Engineer: The target is the histone acetyltransferase Rv0428c-like SH3 domain-containing protein from Micrococcaceae.

Target sequence: MLNIDDLRPGDRVVLRYRLDQPAPTGHGETLTDALGEIVTVTETSVSVQTRREVVTVKRSRITHAKRVPPPPPRRARRPQQQ

Starting antibody Fv: VH: EVQLVQSGAEVKKPGESLKISCKGSGYTFTKYWIGWVRQMPGKGLEWMGDINPKSSNIYYSEKFKVQVTISADKSISTAYLQWSSLKASDTAMYYCARVHRGGPMYLDYWGQGTLVTVSS VL: DIVMTQTPLSLSVTPGQPASISCRSSQSLSFSSVPSALHWYLQKPGQSPQLLIYEGSKRFEGVPDRFSGSGSGTDFTLKISRVEAEDVGVYYCMQGRRYPATFGQGTKVEIK

Predicted structure:
């Protein structure tokens, strides 16, 4: 796993992290990924611009971090009836 | 008070080596990266690269990647910029600056600059 | 690389009059919940650069309130409400969204 302190704005990453679980018993951990570009890194959190949104993850919940290559170039798309 | 103090001006010949320094004080040195910025005579500012003194991880601008070496000695709160073989085109003012992390990257405190003159 | 374009490149101002400098980036520097990655520096004659405005609009310590930054996306502006003699120098914008960090070409401000 990457050292979180070495991440910089613009790094493309995948972050794997624990989701909050409201169940009192805590049965099983649910993990998910945020894939995208680092926007900010604070002392307590990392924010990643994914395809759809900026996802902010507490550093304490991150289980894995990996730099990833840029996505393949996309063909121009016809605009959706904006 | 945050200060970055650079080594003094240098006059060198082509082919000579050089290592200039930047000493930080007034803050916890390992909590911030140190960046290097070049300013050629009469020109603007160019980011050269930066270093995390805690991990020794270094990022170079592609333009400078093979031309200079950035390093740090955290035990004496000092960052370095060095050339193995200077060229006349290396004549410039070189600044170090503290890199603020915790949001968008920016350079908050700057050294006074080190003028490097390379002439035959 | 993100290209930063400043206009004008030179500005001559009567003391006490306002000044305005524009900076345009080739990619957006703004996000909805995160500060803008656009910063302004002043390099006074014979001095090192100094931070004036960070994160689009925040004044750094000791910077007079006659300096203000605004803008979002790809278009940002530095304004000096009343230019003083000590404000002469070269003003640079800089982006910190992606490495390599990049600067605008600079705007030289002179008194006339």
């Amino acid at each position: 796993m990457l050292n979180i302190d070495d991440l910089r704005p613009g790094d493309r990453v995948v972050l794997r992290y624990r989701l909050d679980q409201p169940a009192p018993t805590g049965h099983g951990e649910t993990l998910t990924d945020a894939l995208g570009e680092i926007v900010t890194v604070t002392e307590t959190s990392v924010s990643v611009q994914t395809r759809r949104e900026v996802v902010t993850v507490k550093r304490s919940r991150i289980t894995h971090a990996k730099r990833v290559p840029p996505p393949p170039p996309r063909r121009a798309r016809r605009p959706q009836q904006q | 008070e945050v200060q970055l103090v650079q080594s003094g001006a240098e006059v060198k010949k082509p082919g000579e080596s050089l290592k200039i320094s930047c000493k930080g004080s007034g803050y916890t040195f390992t909590k911030y990266w140190i960046g290097w910025v070049r300013q050629m005579p009469g020109k603007g500012l160019e980011w050269m690269g930066d270093i995390n003194p805690k991990s020794s991880n270094i990022y170079y601008s592609e333009k400078f990647k093979v031309q200079v070496t950035i390093s740090a000695d955290k035990s004496i709160s000092t960052a370095y910029l060095q050339w193995s073989s200077l060229k006349a085109s290396d004549t410039a003012m070189y600044y170090c600056a503290r890199v603020h992390r915790g949001g968008p990257m920016y350079l908050d405190y700057w050294g006074q600059g080190t003028l490097v003159t390379v002439s035959s | 690389d993100i290209v930063m374009t400043q206009t004008p490149l030179s500005l001559s101002v009567t003391p006490g009059q306002p000044a305005s400098i524009s900076c345009r980036s080739s990619q957006s520097l703004s996000f909805s919940s995160v500060p803008s990655a656009l910063h302004w520096y002043l390099q006074k004659p014979g001095q090192s650069p100094q931070l004036l405005i960070y994160e689009g609009s925040k004044r750094f310590e000791g910077v007079p309130d006659r300096f203000s930054g605004s803008g979002s996306g790809t278009d940002f502006t530095l304004k000096i409400s009343r230019v003083e003699a000590e404000d002469v120098g070269v003003y640079y914008c800089m982006q910190g969204r992606r490495y390599p960090a990049t600067f605008g070409q600079g705007t030289k401000v002179e008194i006339k």

Analyst: Every structure and effect described here comes from computational prediction, with nothing measured in a lab.

Engineer: I number each chain sequentially, with H: for heavy, L: for light and no prefix for the target. The first variant combines H:Trp33 to Tyr in CDR-H1, L:Phe31 to His in CDR-L1 and L:Tyr99 to Thr in CDR-L3. How does it fare?

Analyst: Predicted affinity increases, and it becomes the current lead. H:Trp33 rests against Asp6 and Arg8, whereas the tyrosine hydrogen-bonds to the Asp5 backbone. L:His31 keeps the phenylalanine's packing with Val39 but not with Gln49. L:Thr99 trades packing against Arg8 and Pro9 for a hydrogen bond to Arg8, and its neighbour L:Arg98 loses packing with Gly10 and Glu37. Since the mutations arrive together, none can take the credit alone.

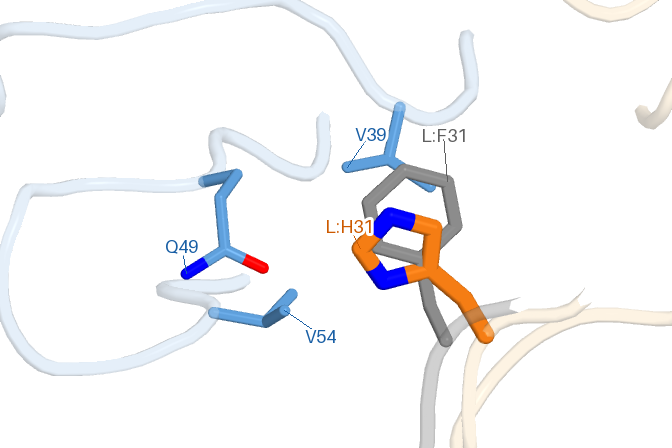
L:Phe31 to His, with the old side chain in gray, the new one in orange and target residues Val39, Gln49 and Val54 in blue. Dashes in these pictures mark polar contacts in a single prediction; only those that persist from model to model count as bonds in the text.

Engineer: On that background, what does H:Arg101 to Ser in CDR-H3 do?

Analyst: It is predicted to impair binding. The arginine lies against Asp5, on a short target helix, forming a salt bridge and a hydrogen bond to its backbone. Serine removes a positive charge close to the target's Arg59, but is probably too short to hold Asp5, and the antibody can no longer be placed reliably.

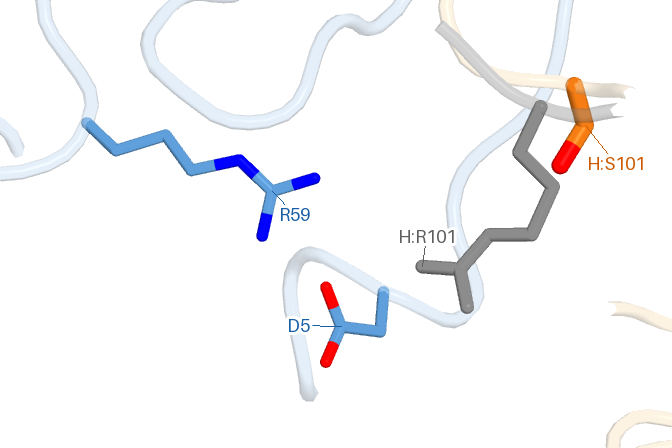
H:Arg101 to Ser near target Asp5 and Arg59, with the variant laid onto the earlier design's pose.

Engineer: And a larger side chain there, H:Arg101 to Leu?

Analyst: That also comes out behind in the prediction, again with an uncertain binding mode. Leucine offers bulk, but its side chain has no charge or hydrogen-bond donor. Together, the two replacements suggest that this site needs both arginine's reach and its polar tip, so H:Arg101 stays.

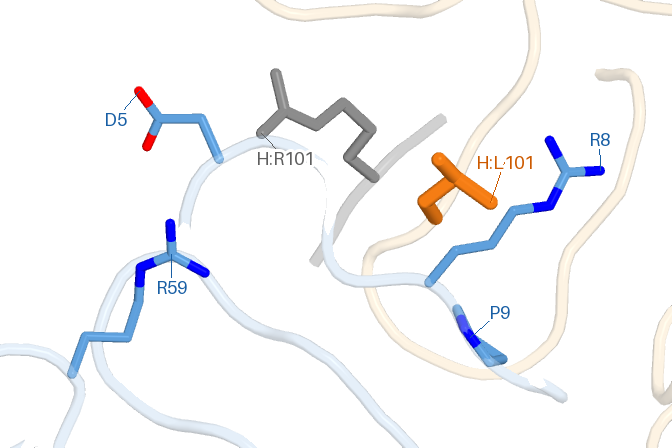
H:Arg101 to Leu, with target Asp5, Arg8, Pro9 and Arg59.

Engineer: What about H:Ser55 to Thr in CDR-H2?

Analyst: The mutation is predicted to stabilize the complex and joins the current lead. Threonine preserves serine's hydrogen bond to Asp6 while adding packing against Asn3 and Asp6, so its extra methyl group plausibly fills spare room beside the helix. Nearby, H:Lys54 gains packing with Asp5 as H:Arg101 loses it, and H:Tyr59 gives up a hydrogen bond to the Asp6 backbone.

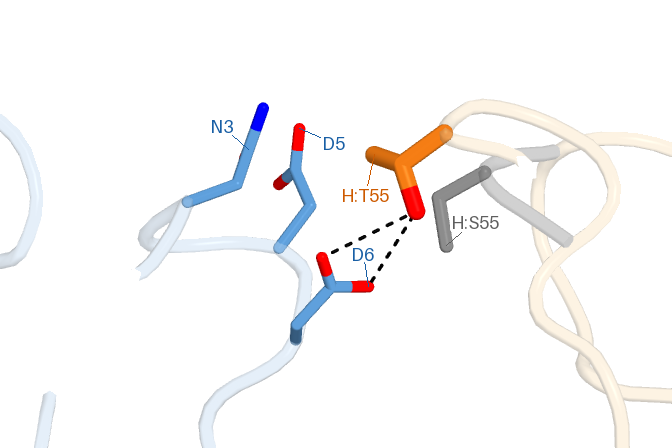
H:Ser55 to Thr beside target Asn3, Asp5 and Asp6.

Engineer: In the same loop, how does H:Asn52 to Phe turn out?

Analyst: Predicted affinity decreases sharply. The asparagine hydrogen-bonds to Asp6 and to the backbone of Asp5, while the phenylalanine variant yields no dependable arrangement of the complex. A large nonpolar ring cannot replace those bonds and may crowd the helix as well.

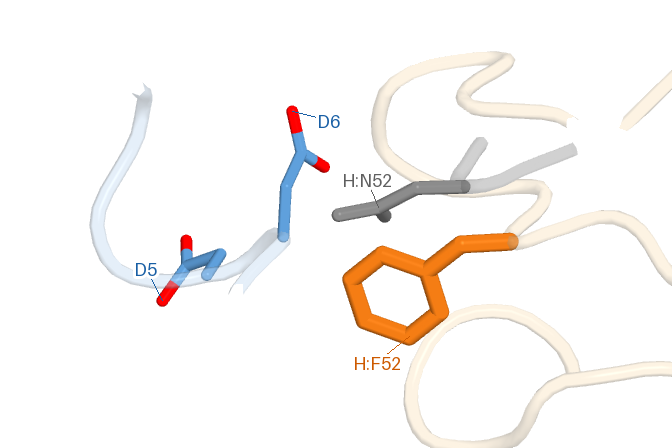
H:Asn52 to Phe, with target Asp5 and Asp6.

Engineer: And H:Asn57 to Tyr, also in CDR-H2?

Analyst: It comes out behind in the prediction, so the asparagine remains. Tyrosine keeps the contact with Asp6 and reaches Arg67, where it packs and forms a hydrogen bond. H:Tyr33 and H:Tyr59 gain contacts too. However, H:Met105 loses its packing against Arg8 and Pro9, as does H:Lys54 against Asp5. Those losses may outweigh what the larger ring adds.

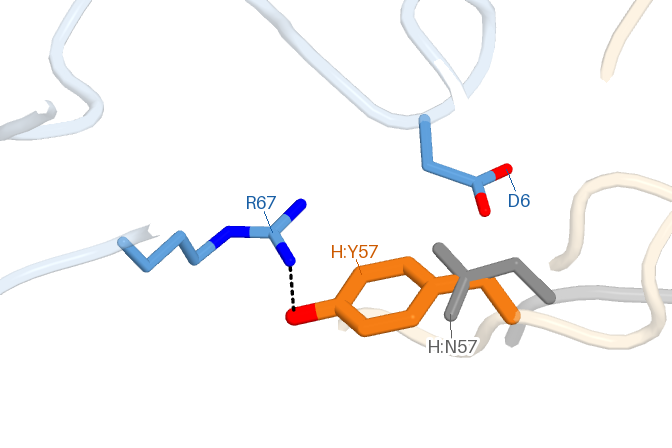
H:Asn57 to Tyr, with target Asp6 and Arg67.

Engineer: Back in CDR-H3, what happens with H:Gly102 to Met?

Analyst: Predicted affinity is essentially unchanged, and the mutation is not carried forward. Glycine only grazes Val41 and Thr42, while methionine lies against both and against Glu43. H:Tyr33 also picks up Arg8. Packing on this largely polar patch may repay little more than the cost of ordering a flexible side chain.

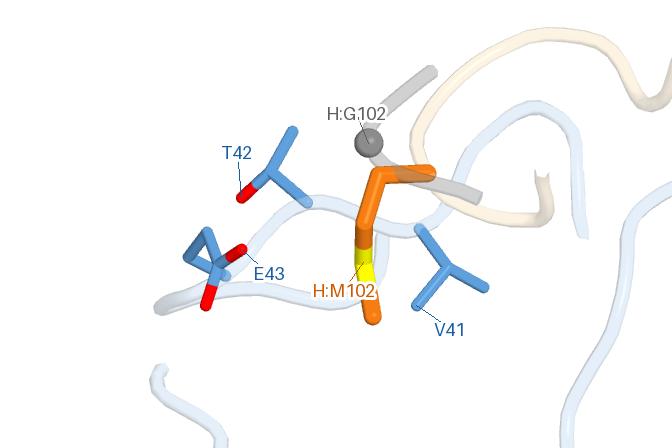
H:Gly102 to Met alongside target Val41, Thr42 and Glu43.

Engineer: On the light chain, what is the effect of L:Arg97 to Ala in CDR-L3?

Analyst: It is predicted to destabilize the complex. Arginine's salt bridge to Glu37, on a target strand, disappears, along with a hydrogen bond from L:His31 to Gln49. Alanine makes a backbone-to-backbone hydrogen bond with Gly10, which apparently does not make up for the lost charge pair.

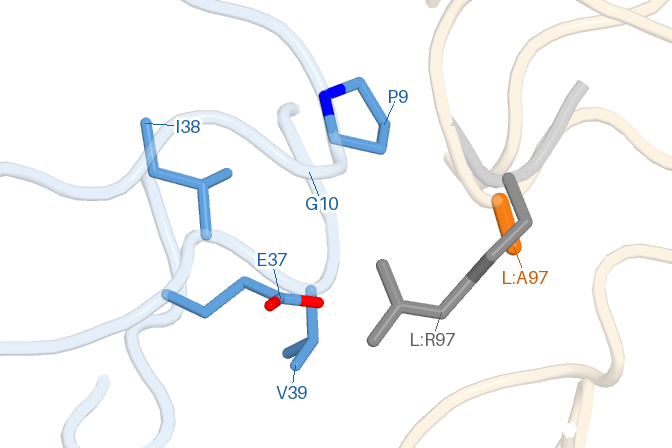
L:Arg97 to Ala, with target Pro9, Gly10, Glu37, Ile38 and Val39.

Engineer: How does L:Arg97 to Ile compare with the current lead?

Analyst: It comes out far behind in the prediction, with no trustworthy placement on the target. Like alanine, isoleucine cannot pair with Glu37. Its branched shape may also disturb the loop, though there are no contacts to confirm that. L:Arg97 is retained.

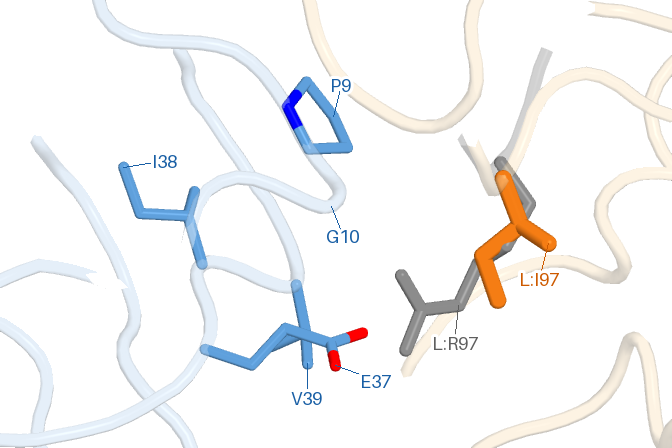
L:Arg97 to Ile near target Pro9, Gly10 and Glu37 through Val39.

Engineer: What about L:Thr99 to Tyr, which returns that CDR-L3 position to its starting residue?

Analyst: This is predicted to improve binding, and the variant becomes the current lead. In place of threonine's hydrogen bond to Arg8, tyrosine packs against Arg8 and Pro9, and its backbone hydrogen-bonds to that of Pro9. Arg8 also gains packing from H:Tyr33 and hydrogen bonds from H:Asn57. H:Lys54 loses its packing and salt bridge with Asp5, while H:Arg101 no longer sits close to the like-charged Arg59. A snugger enclosure of Arg8 is a likely reason for the gain. It also suggests that the first variant owed its advantage to one or both of its other mutations.

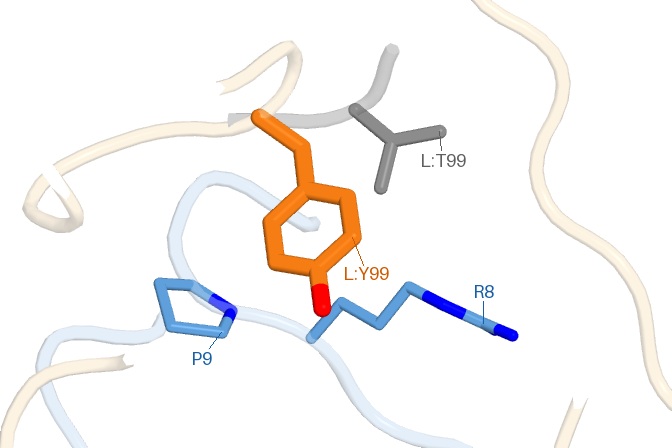
L:Thr99 to Tyr, with target Arg8 and Pro9.

Engineer: Next come H:Tyr59 to Asp in CDR-H2, L:His31 to Trp in CDR-L1 and L:Arg98 to Met in CDR-L3. What do they do together?

Analyst: Predicted affinity decreases greatly, and none is kept. H:Asp59 replaces tyrosine's packing on Arg8 with salt bridges to Arg8 and Arg67. L:Trp31 touches Val39 but loses histidine's contact with Val54. L:Met98 finds no consistent partner, whereas the arginine meets Gly10 and pairs with Glu37. The antibody also shifts, gaining contacts at Asp5 and Val41 but losing the hydrogen bonds of H:Tyr33 to Asp5 and H:Asn57 to Arg8. The blame cannot be divided, but new salt bridges evidently do not guarantee a better prediction.

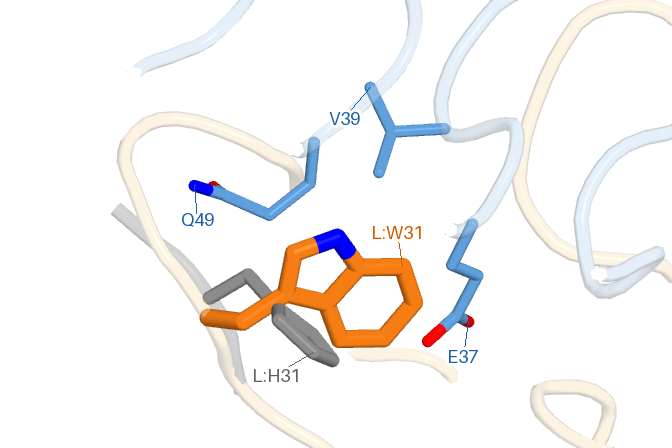
L:His31 to Trp near target Glu37, Val39 and Gln49, with the old binder laid onto the new pose.

Engineer: What if only a hydroxyl is removed, with L:Tyr99 to Phe?

Analyst: That is predicted to impair binding severely. Phenylalanine merely brushes Arg8 and Pro9, without tyrosine's packing or backbone hydrogen bond. H:Asn57 loses its bonds to Arg8, and H:Arg101 loses one to the Leu7 backbone and again approaches Arg59, although H:Lys54 regains Asp5. The hydroxyl may help position the surrounding loops, but the contacts do not explain why it matters so much.

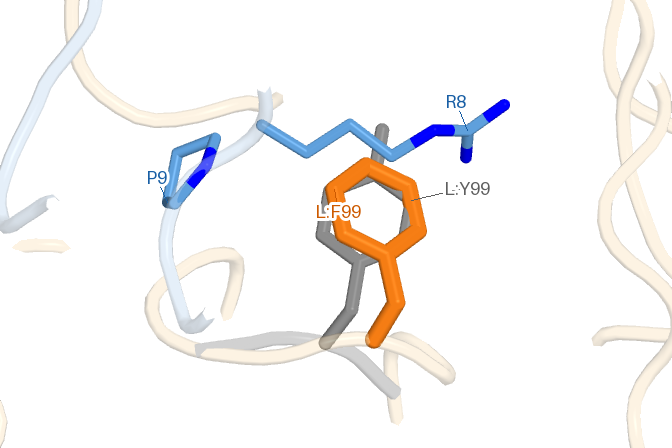
L:Tyr99 to Phe beside target Arg8 and Pro9.

Engineer: Suppose L:Tyr99 to Phe comes with H:Thr55 to Tyr in CDR-H2 and L:Val34 to His in CDR-L1?

Analyst: The combination is predicted to destabilize the complex markedly, and no convincing bound structure emerges. It alters the threonine that bonds to Asp6, the valine that rests on Val39 and Thr40, and the tyrosine at Arg8 and Pro9. Larger rings may not fit the first two sites, but L:Phe99 is already very costly alone, so their effects remain unknown.

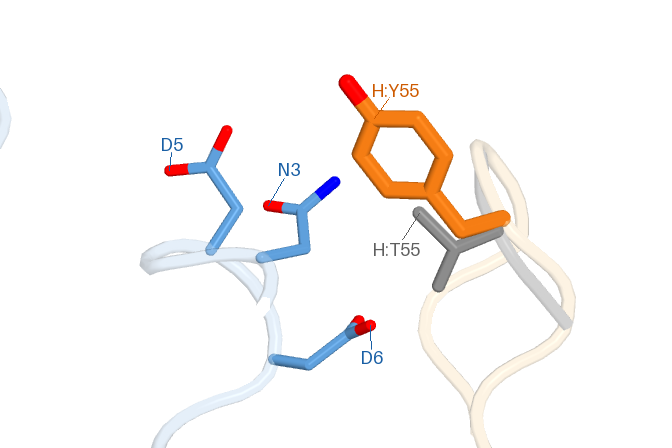
H:Thr55 to Tyr near target Asn3, Asp5 and Asp6, with the variant superimposed on the earlier design's pose.

Engineer: How does H:Asp50 to Glu in CDR-H2 fare?

Analyst: It falls far behind the current lead in the prediction. Aspartate forms a salt bridge with Arg8, and with glutamate the antibody's position becomes uncertain. The charge is the same, so the likely problem is geometry: an extra methylene may misplace the carboxylate among the residues surrounding Arg8.

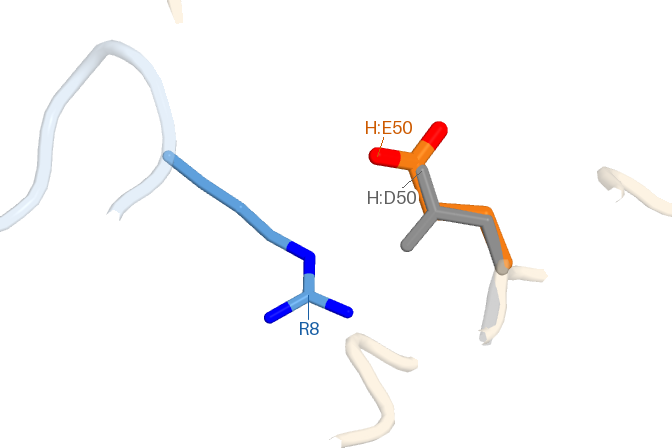
H:Asp50 to Glu beside target Arg8, with the variant laid onto the earlier design's pose.

Engineer: And H:Ile58 to Thr, further along that loop?

Analyst: The prediction is about level, so isoleucine stays. Either residue makes only glancing contact with Arg8, which probably explains why the change in size and polarity matters little.

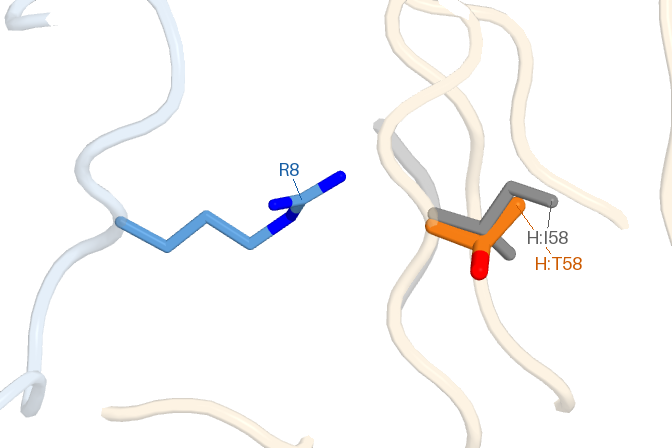
H:Ile58 to Thr, with target Arg8.

Engineer: What comes of combining H:Tyr33 to Arg in CDR-H1, H:Gly102 to Asp in CDR-H3 and L:Tyr99 to Gly in CDR-L3?

Analyst: Predicted affinity decreases, and the current lead stands. H:Arg33 exchanges tyrosine's contacts with Asp5 and Arg8 for a salt bridge to Asp6, but puts positive charge beside Arg8. H:Asp102 reaches further than glycine, packing against Thr42 and bonding to the Glu43 backbone, yet sits near that residue's negative charge. L:Gly99 retains only a faint contact with Pro9. Elsewhere, H:Lys54 regains Asp5 and H:Arg101 meets Glu43, while hydrogen bonds from H:Asn57 to Arg8 and H:Arg101 to Asp5 disappear. Repulsion and lost packing could both contribute, but no mutation is isolated.

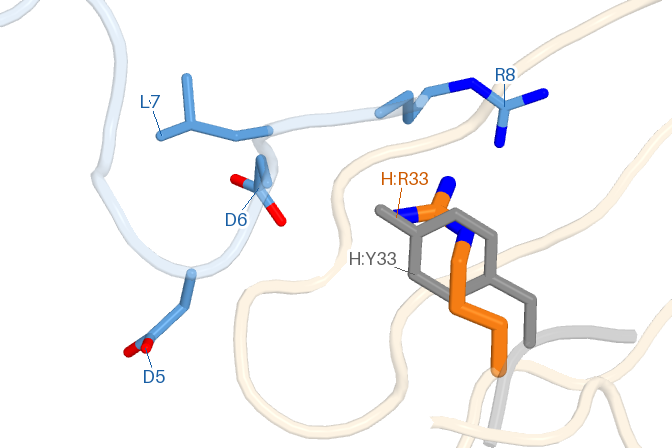
H:Tyr33 to Arg, with target Asp5, Asp6, Leu7 and Arg8.

Engineer: Which design is best overall?

Analyst: The one carrying H:Trp33 to Tyr, H:Ser55 to Thr and L:Phe31 to His, with L:Tyr99 restored. It comes out far ahead of the starting design in the prediction, and its modelled interface is moderately confident.

Final design: VH: EVQLVQSGAEVKKPGESLKISCKGSGYTFTKYYIGWVRQMPGKGLEWMGDINPKTSNIYYSEKFKVQVTISADKSISTAYLQWSSLKASDTAMYYCARVHRGGPMYLDYWGQGTLVTVSS VL: DIVMTQTPLSLSVTPGQPASISCRSSQSLSHSSVPSALHWYLQKPGQSPQLLIYEGSKRFEGVPDRFSGSGSGTDFTLKISRVEAEDVGVYYCMQGRRYPATFGQGTKVEIK

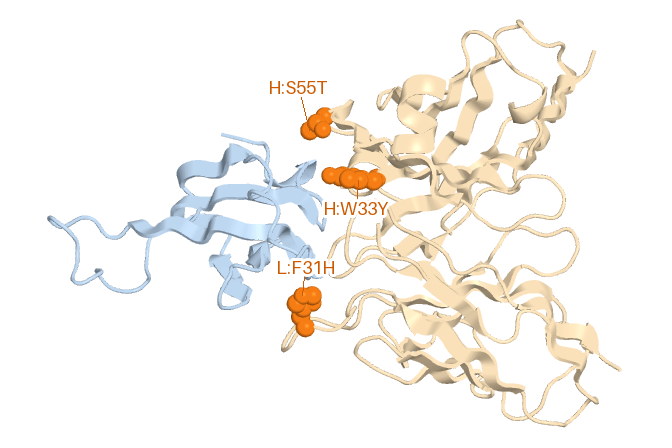
The whole final complex, with the target in pale blue, the binder in pale orange and the side chains that differ from the start as orange spheres.

Engineer: So what does this target want from a binder?

Analyst: The predictions favor a close fit around Arg8 and Pro9: a short acid at H:Asp50, hydrogen bonding from H:Asn57, and aromatic packing from H:Tyr33, H:Tyr59 and L:Tyr99. At that last position, tyrosine is preferred to threonine and strongly preferred to phenylalanine.

Along the acidic helix at Asp5 and Asp6, they favor compact polar side chains at H:Asn52 and H:Thr55, with the long H:Arg101 reaching the backbone of Asp5 and Leu7. Positive charges meet the glutamates, L:Arg97 and L:Arg98 at Glu37 and H:Lys31 at Glu43, though of these only L:Arg97 is tested alone. L:His31 and L:Val34 cover the patch around Val39, with their individual contributions unresolved.

The predictions argue against replacing H:Asn52, H:Arg101 or L:Arg97 with nonpolar residues, lengthening H:Asp50, or putting a bulky ring in place of H:Asn57. Extra packing at H:Gly102 brings no clear benefit. Added contacts seem most useful when they leave the network around Asp6 and Arg8 largely intact.